Designing a minibinder against a RelE/ParE family toxin

The target is a RelE/ParE family toxin from a type II toxin-antitoxin system in Coriobacteriales, and the chain used here may be a single domain of it. Its binding site is mostly helical, with acidic side chains lying close to leucines and a tyrosine.

Target sequence: MDKLYATKKLEEICTDEKKCRRMRPDIAKGIKLRHNALETAYDLDDLTSLDLGGRWHQLHGNRKNQWAGKLTKNYRIIVEPINGSIKVTEIEKTTDKASAIKVISIEDYH

Starting binder, a helical design of 70 residues: MSEREEFFRLMQEAQENQGNLEKTKRLVEAARETARRIAREQGIPSSEHRNFFLFLVPQFHEWMRERARR

All structures and outcomes here come from a computer model, so they are plausible predictions that no experiment has checked. Each mutant is made from, and compared with, the best design so far, called the parent.

Binder His61, in helix 3, rests against target Leu52 and hydrogen bonds to the backbone of target Ser49. What happens on changing histidine 61 to isoleucine?

Prediction: The effect is positive, and this mutant becomes the parent. Ile61 gives up the hydrogen bond but stays against Leu52, probably a good partner for a nonpolar side chain. Elsewhere, binder Gln15 gains a hydrogen bond to the backbone of target Leu50, binder Gln18 gains one to target Asp51, and binder Val28 meets Leu50.

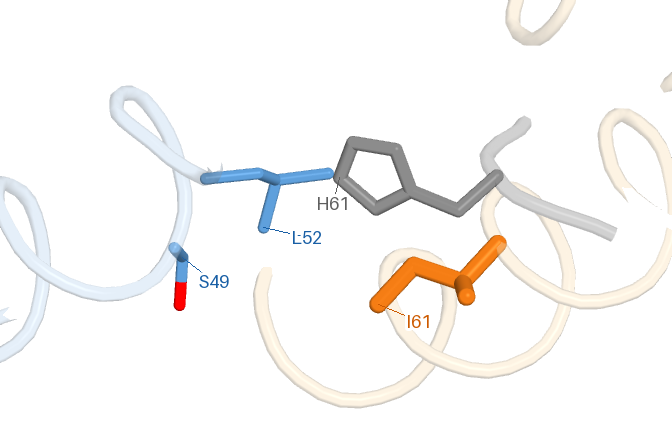
Histidine 61 to isoleucine near target Ser49 and Leu52, with the old side chain gray, the new one orange and target residues blue. Each close-up shows one of several predicted models, with close polar atoms joined by dashes; the text follows the consensus of the predictions, so the two can differ.

Binder Asn20 grazes target Asn36, binder Leu54 grazes target Asp45 and Ser49, and binder Val57 sits against that serine. What if we change asparagine 20 to valine, leucine 54 to tyrosine and valine 57 to alanine?

Prediction: The effect is strongly negative, and the model cannot place the binder reliably. No single edit can be blamed.

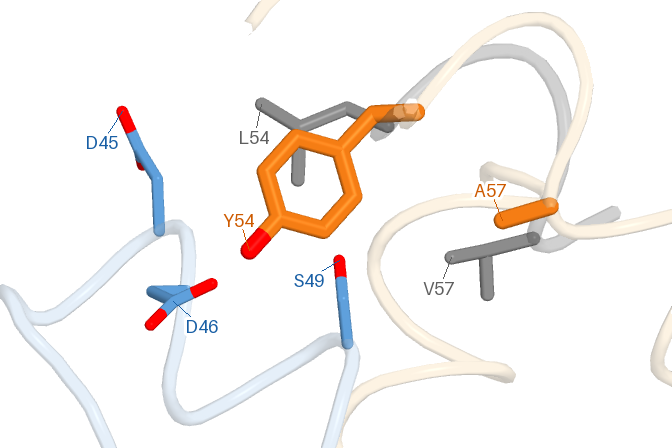
Leucine 54 to tyrosine and valine 57 to alanine, overlaid on the parent's pose near target Asp45, Asp46 and Ser49.

In helix 1, binder Met11 touches target Leu50. How does changing methionine 11 to leucine fare?

Prediction: The edit is predicted to impair binding. Leu11 still reaches the same target leucine, so the contacts do not explain the loss.

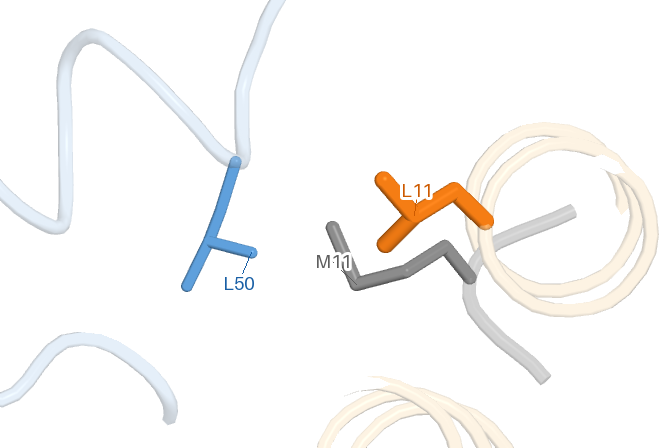
Methionine 11 to leucine beside target Leu50.

Binder Arg50, in helix 3, forms a salt bridge with target Asp43. What follows from changing arginine 50 to isoleucine?

Prediction: A large negative effect follows, leaving the binding mode uncertain. A branched, wholly nonpolar side chain probably suits this acidic patch poorly.

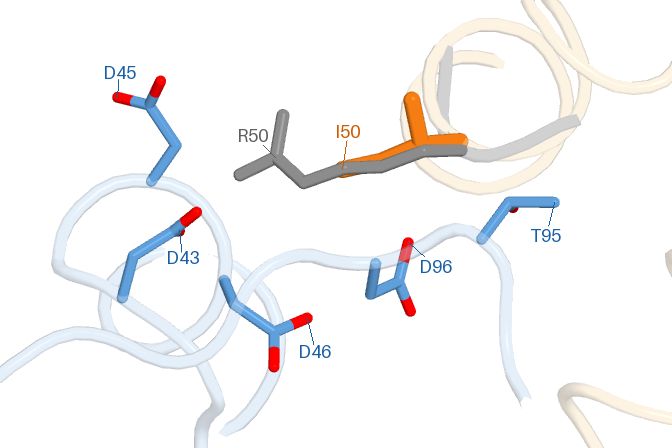
Arginine 50 to isoleucine, overlaid on the parent's pose near target Asp43, Asp45 and Asp46.

Binder Gln18, in a loop, hydrogen bonds to target Asn36 and Asp51. Binder Arg32, in helix 2, lies against target Tyr42 and forms a salt bridge with target Asp46, while binder Val57 touches target Ser49. What about glutamine 18 to glutamate, arginine 32 to glutamate and valine 57 to asparagine?

Prediction: Together they are predicted to impair binding severely, and no dependable complex emerges. Repulsion between the new glutamates and the target's aspartates is one possible cause.

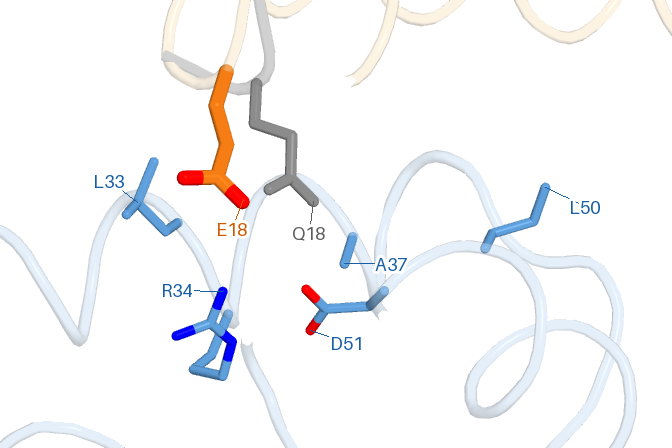
Glutamine 18 to glutamate, overlaid on the parent's pose near target Leu33 and Asp51.

The backbone of binder Gly19, in the loop, hydrogen bonds to target Lys32. In helix 3, binder Ser47 has no lasting target contact, and binder Arg50 pairs with target Asp43. What comes of glycine 19 to glutamate, serine 47 to glycine and arginine 50 to histidine?

Prediction: The combination is predicted to improve binding, and all three edits carry forward. Glu19 forms a salt bridge with target Lys29, touches target Leu33 and makes a backbone hydrogen bond to target Asn36. His50 hydrogen bonds to target Asp43 and rests on target Asp46, while Gly47 has no steady partner. Binder Gln15 also gains a hydrogen bond to the backbone of target Leu52. The new charge pair may help, but the credit cannot be divided.

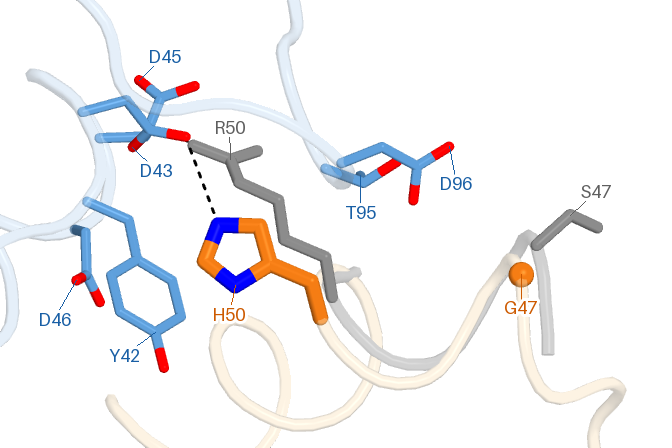
Arginine 50 to histidine and serine 47 to glycine near target Asp43, Asp45 and Asp46.

Binder Phe60, in helix 3, leans on target Leu52. What does changing phenylalanine 60 to methionine do?

Prediction: The effect is strongly negative, with the binder's position left in doubt. Both residues are nonpolar, so the ring's breadth and rigidity probably matter.

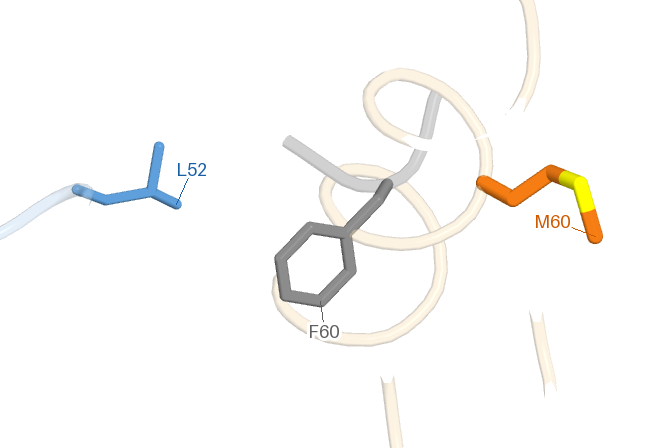
Phenylalanine 60 to methionine, overlaid on the parent's pose near target Leu52.

Binder Glu19 engages target Lys29, Leu33 and Asn36, binder Leu21 touches target Asn36 and Glu39, and binder Arg32 meets target Tyr42 and Asp46. What if we change glutamate 19 to leucine, leucine 21 to phenylalanine and arginine 32 to phenylalanine?

Prediction: This mutant is predicted to impair binding greatly and has no reliable placement. Removing charged partners of the target may contribute, though the edits are not separated.

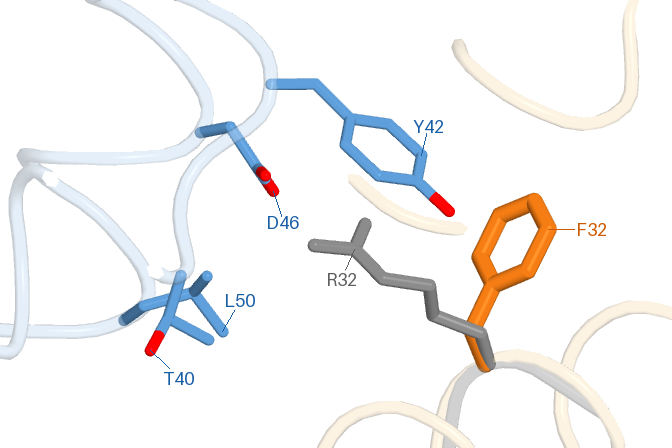
Arginine 32 to phenylalanine, overlaid on the parent's pose near target Tyr42 and Asp46.

Binder Thr24, in helix 2, brushes target Thr40. How does changing threonine 24 to tyrosine turn out?

Prediction: The effect is positive, making this the new parent. Tyr24 lies against target Asn36 and Thr40, probably covering surface that threonine is too short to reach. Binder Gln18 now touches target Leu33 and hydrogen bonds to its backbone. The gain comes despite lost hydrogen bonds from binder Gln15 to target Leu52 and from binder His50 to target Asp43.

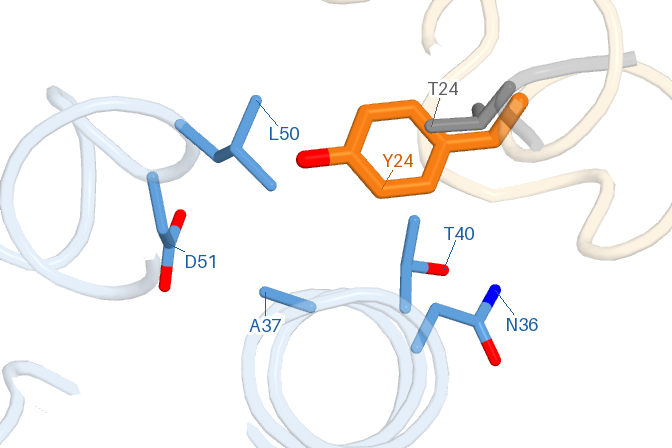
Threonine 24 to tyrosine near target Asn36, Ala37 and Thr40.

Binder Gln18 now hydrogen bonds to target Leu33, Asn36 and Asp51. What happens on changing glutamine 18 to aspartate?

Prediction: The effect is large and negative, and the model settles on no trustworthy arrangement. Aspartate is shorter and its side chain cannot donate hydrogen bonds, which, with its negative charge near Asp51, may explain the result.

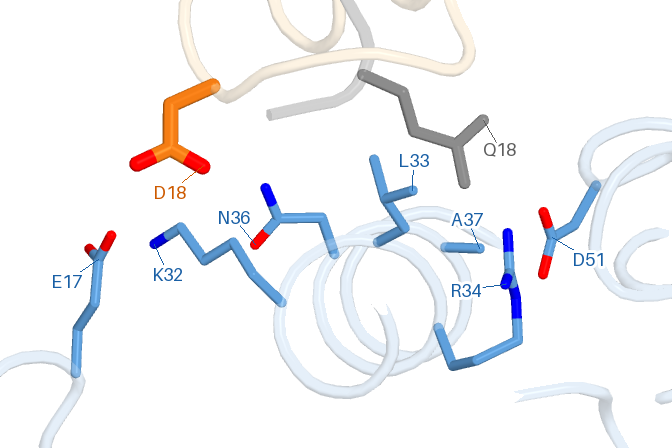
Glutamine 18 to aspartate, overlaid on the parent's pose near target Leu33, Asn36 and Asp51.

Binder Leu21 contacts target Asn36 and Glu39, binder Arg32 contacts target Tyr42 and Asp46, and binder Phe53 rests on target Leu50. What about leucine 21 to isoleucine, arginine 32 to tyrosine and phenylalanine 53 to isoleucine?

Prediction: The set is predicted to impair binding sharply. Its docking is uncertain, and this mutant alone cannot show which edit is responsible.

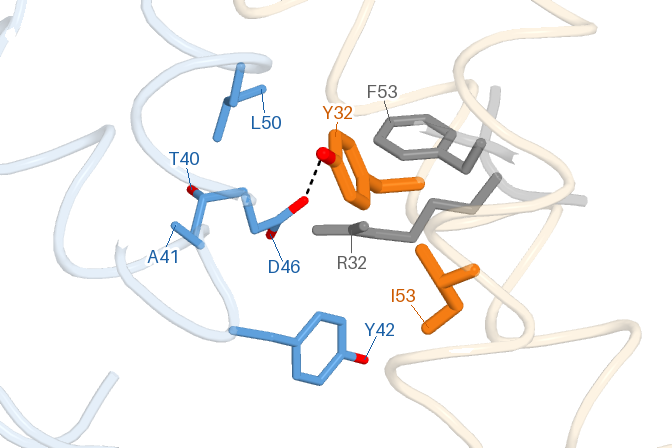
Arginine 32 to tyrosine and phenylalanine 53 to isoleucine near target Tyr42, Asp46 and Leu50.

What does arginine 32 to tyrosine do by itself, at the binder's contact with target Tyr42 and Asp46?

Prediction: The effect is strongly negative, again without a dependable pose. Tyrosine offers a surface for packing but no positive charge, so losing the salt bridge to Asp46 is a likely cause.

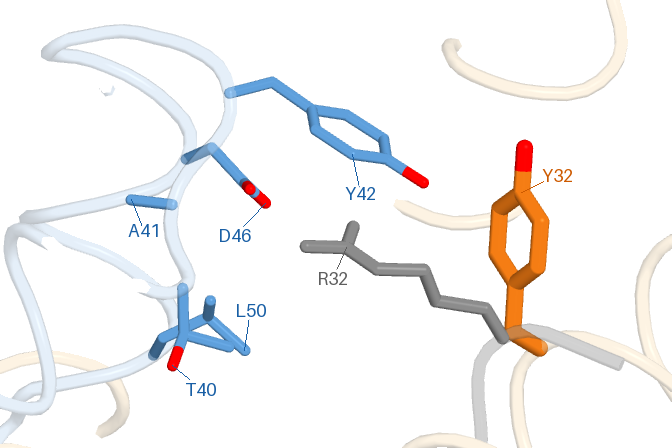
Arginine 32 to tyrosine, overlaid on the parent's pose near target Tyr42 and Asp46.

Binder Met11 now skims target Ser49 and Leu50, binder Met64 skims target Leu52, and binder Arg32 meets target Tyr42 and Asp46. What follows from methionine 11 to leucine, arginine 32 to glutamate and methionine 64 to phenylalanine?

Prediction: These edits are predicted to impair binding severely, leaving the complex ill defined. Reversing the charge opposite Asp46 is a plausible cause, though the other edits may contribute.

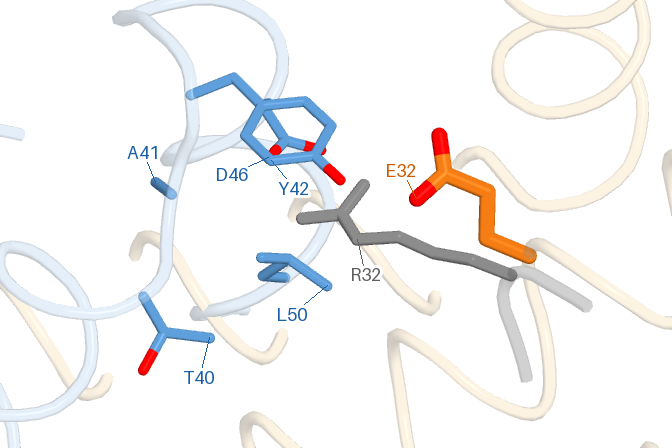
Arginine 32 to glutamate, overlaid on the parent's pose near target Tyr42 and Asp46.

Binder Gln18 hydrogen bonds to target Leu33, Asn36 and Asp51, binder Leu54 now sits against target Asp45, and binder Phe60 touches target Leu52. What if we change glutamine 18 to leucine, leucine 54 to valine and phenylalanine 60 to leucine?

Prediction: A large negative effect results, with no convincing fit to the target. Losing the amide, the ring or some reach at position 54 could each play a part.

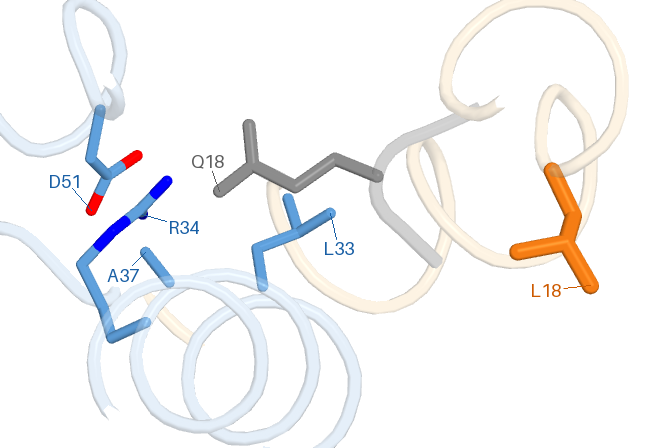
Glutamine 18 to leucine, overlaid on the parent's pose near target Leu33 and Asp51.

Binder Lys25, in helix 2, lies along target Glu39 and Thr40. How does changing lysine 25 to proline fare?

Prediction: The edit is predicted to impair binding greatly. The binder shifts, Pro25 makes no lasting contact, and binder Leu21 leaves target Asn36 and Glu39. Proline lacks a backbone amide hydrogen and may distort this helix.

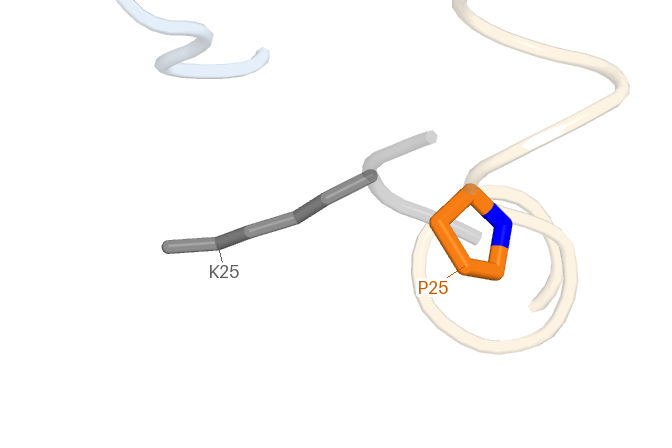
Close-up of lysine 25 to proline in the binder.

Binder Phe53, in helix 3, rests on target Leu50. What comes of changing phenylalanine 53 to leucine?

Prediction: The effect is strongly negative, and the binder cannot be placed with confidence. Nonpolar character alone is apparently not enough here.

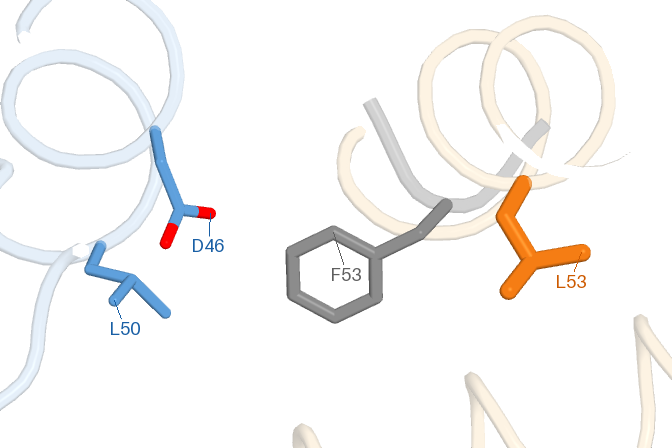
Phenylalanine 53 to leucine, overlaid on the parent's pose near target Asp46 and Leu50.

Binder Arg32 lies against target Tyr42 and pairs with target Asp46. What does changing arginine 32 to alanine do?

Prediction: It is predicted to impair binding sharply, with no reliable pose. Small alanine and bulky tyrosine both fare badly, suggesting that this position needs arginine's combination of reach and charge.

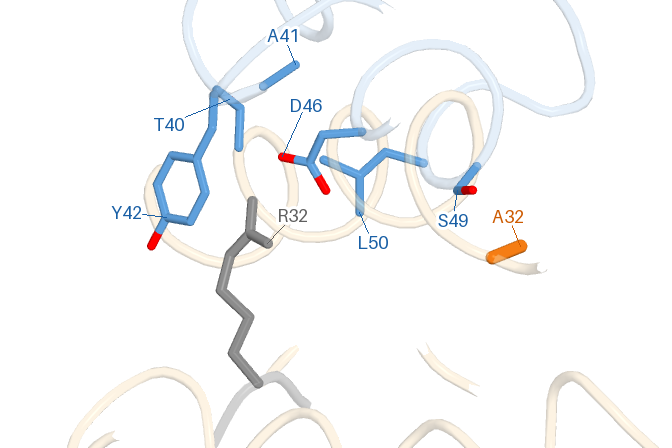
Arginine 32 to alanine, overlaid on the parent's pose near target Tyr42 and Asp46.

At the binder's contact with target Leu50, what happens on changing phenylalanine 53 to asparagine?

Prediction: The effect is negative. Asn53 has no steady target contact, and binder His50 loses its contact with target Asp46, so lost packing is the likely cost. The contacts do not explain why asparagine does less harm than leucine.

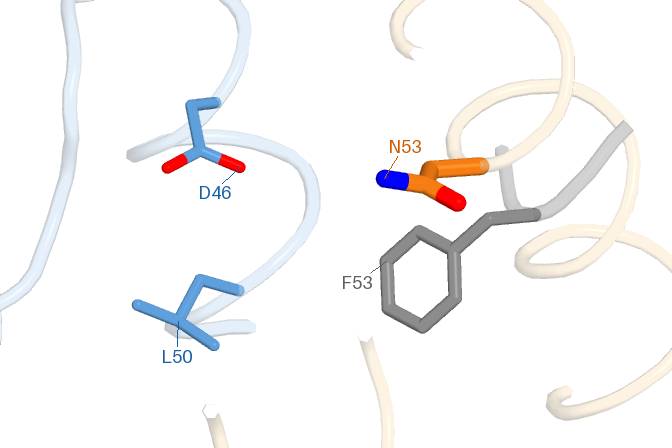
Phenylalanine 53 to asparagine near target Asp46 and Leu50.

Binder Leu21 touches target Asn36 and Glu39, binder His50 touches target Asp46, and binder Leu54 touches target Asp45. What about leucine 21 to arginine, histidine 50 to asparagine and leucine 54 to alanine?

Prediction: The combined effect is strongly negative, and the binding mode is unresolved. Packing may suffer at several places, but no edit is isolated.

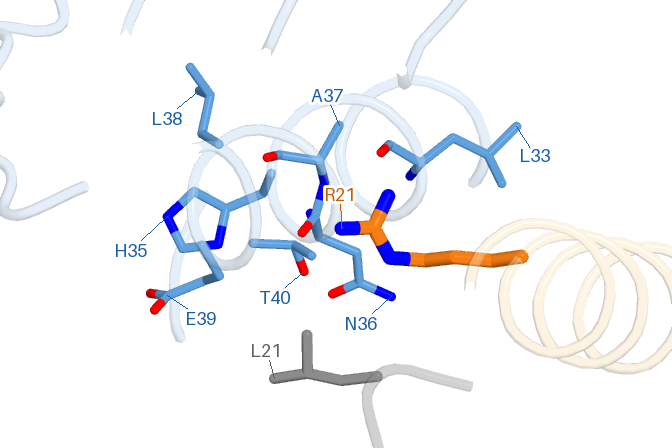
Leucine 21 to arginine, overlaid on the parent's pose near target Asn36 and Glu39.

The best design overall carries glycine 19 to glutamate, threonine 24 to tyrosine, serine 47 to glycine, arginine 50 to histidine and histidine 61 to isoleucine. Together these are predicted to improve binding greatly over the start, and the model is confident of the interface.

Final binder: MSEREEFFRLMQEAQENQENLEKYKRLVEAARETARRIAREQGIPSGEHHNFFLFLVPQFIEWMRERARR

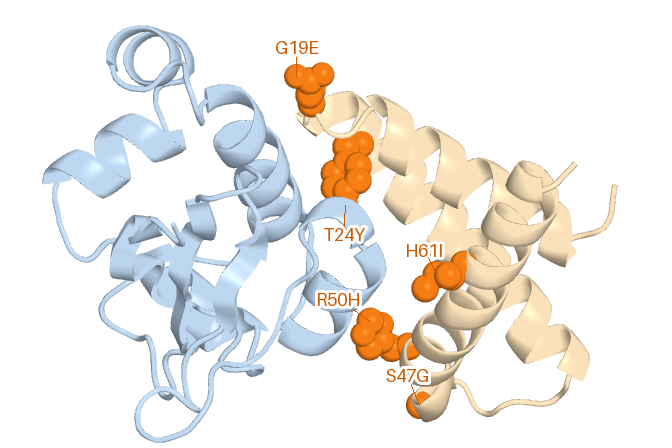
The whole final complex, with the target pale blue, the binder pale orange and side chains that differ from the start as orange spheres.

For polar contacts with this target, the predictions favor arginine at binder position 32, against target Tyr42 and Asp46, and glutamine at 18, hydrogen bonding to target Leu33, Asn36 and Asp51. Binder position 50 faces target aspartates and appears to suit histidine or arginine. Glutamate at 19 fits near target Lys29, although it is favored only as part of a group.

For packing, the predictions favor tyrosine at binder position 24 over target Asn36 and Thr40, phenylalanine at 53 on target Leu50, and phenylalanine at 60 with isoleucine at 61 on target Leu52. Binder Leu21, Lys25, Val28, Leu54 and Val57 complete the interface, with their individual needs less well established.

The predictions argue against replacing binder Arg32 or either interface phenylalanine, even with another nonpolar residue in place of a ring. They also favor keeping aspartate out of binder position 18, isoleucine out of 50, leucine out of 11 and proline out of 25.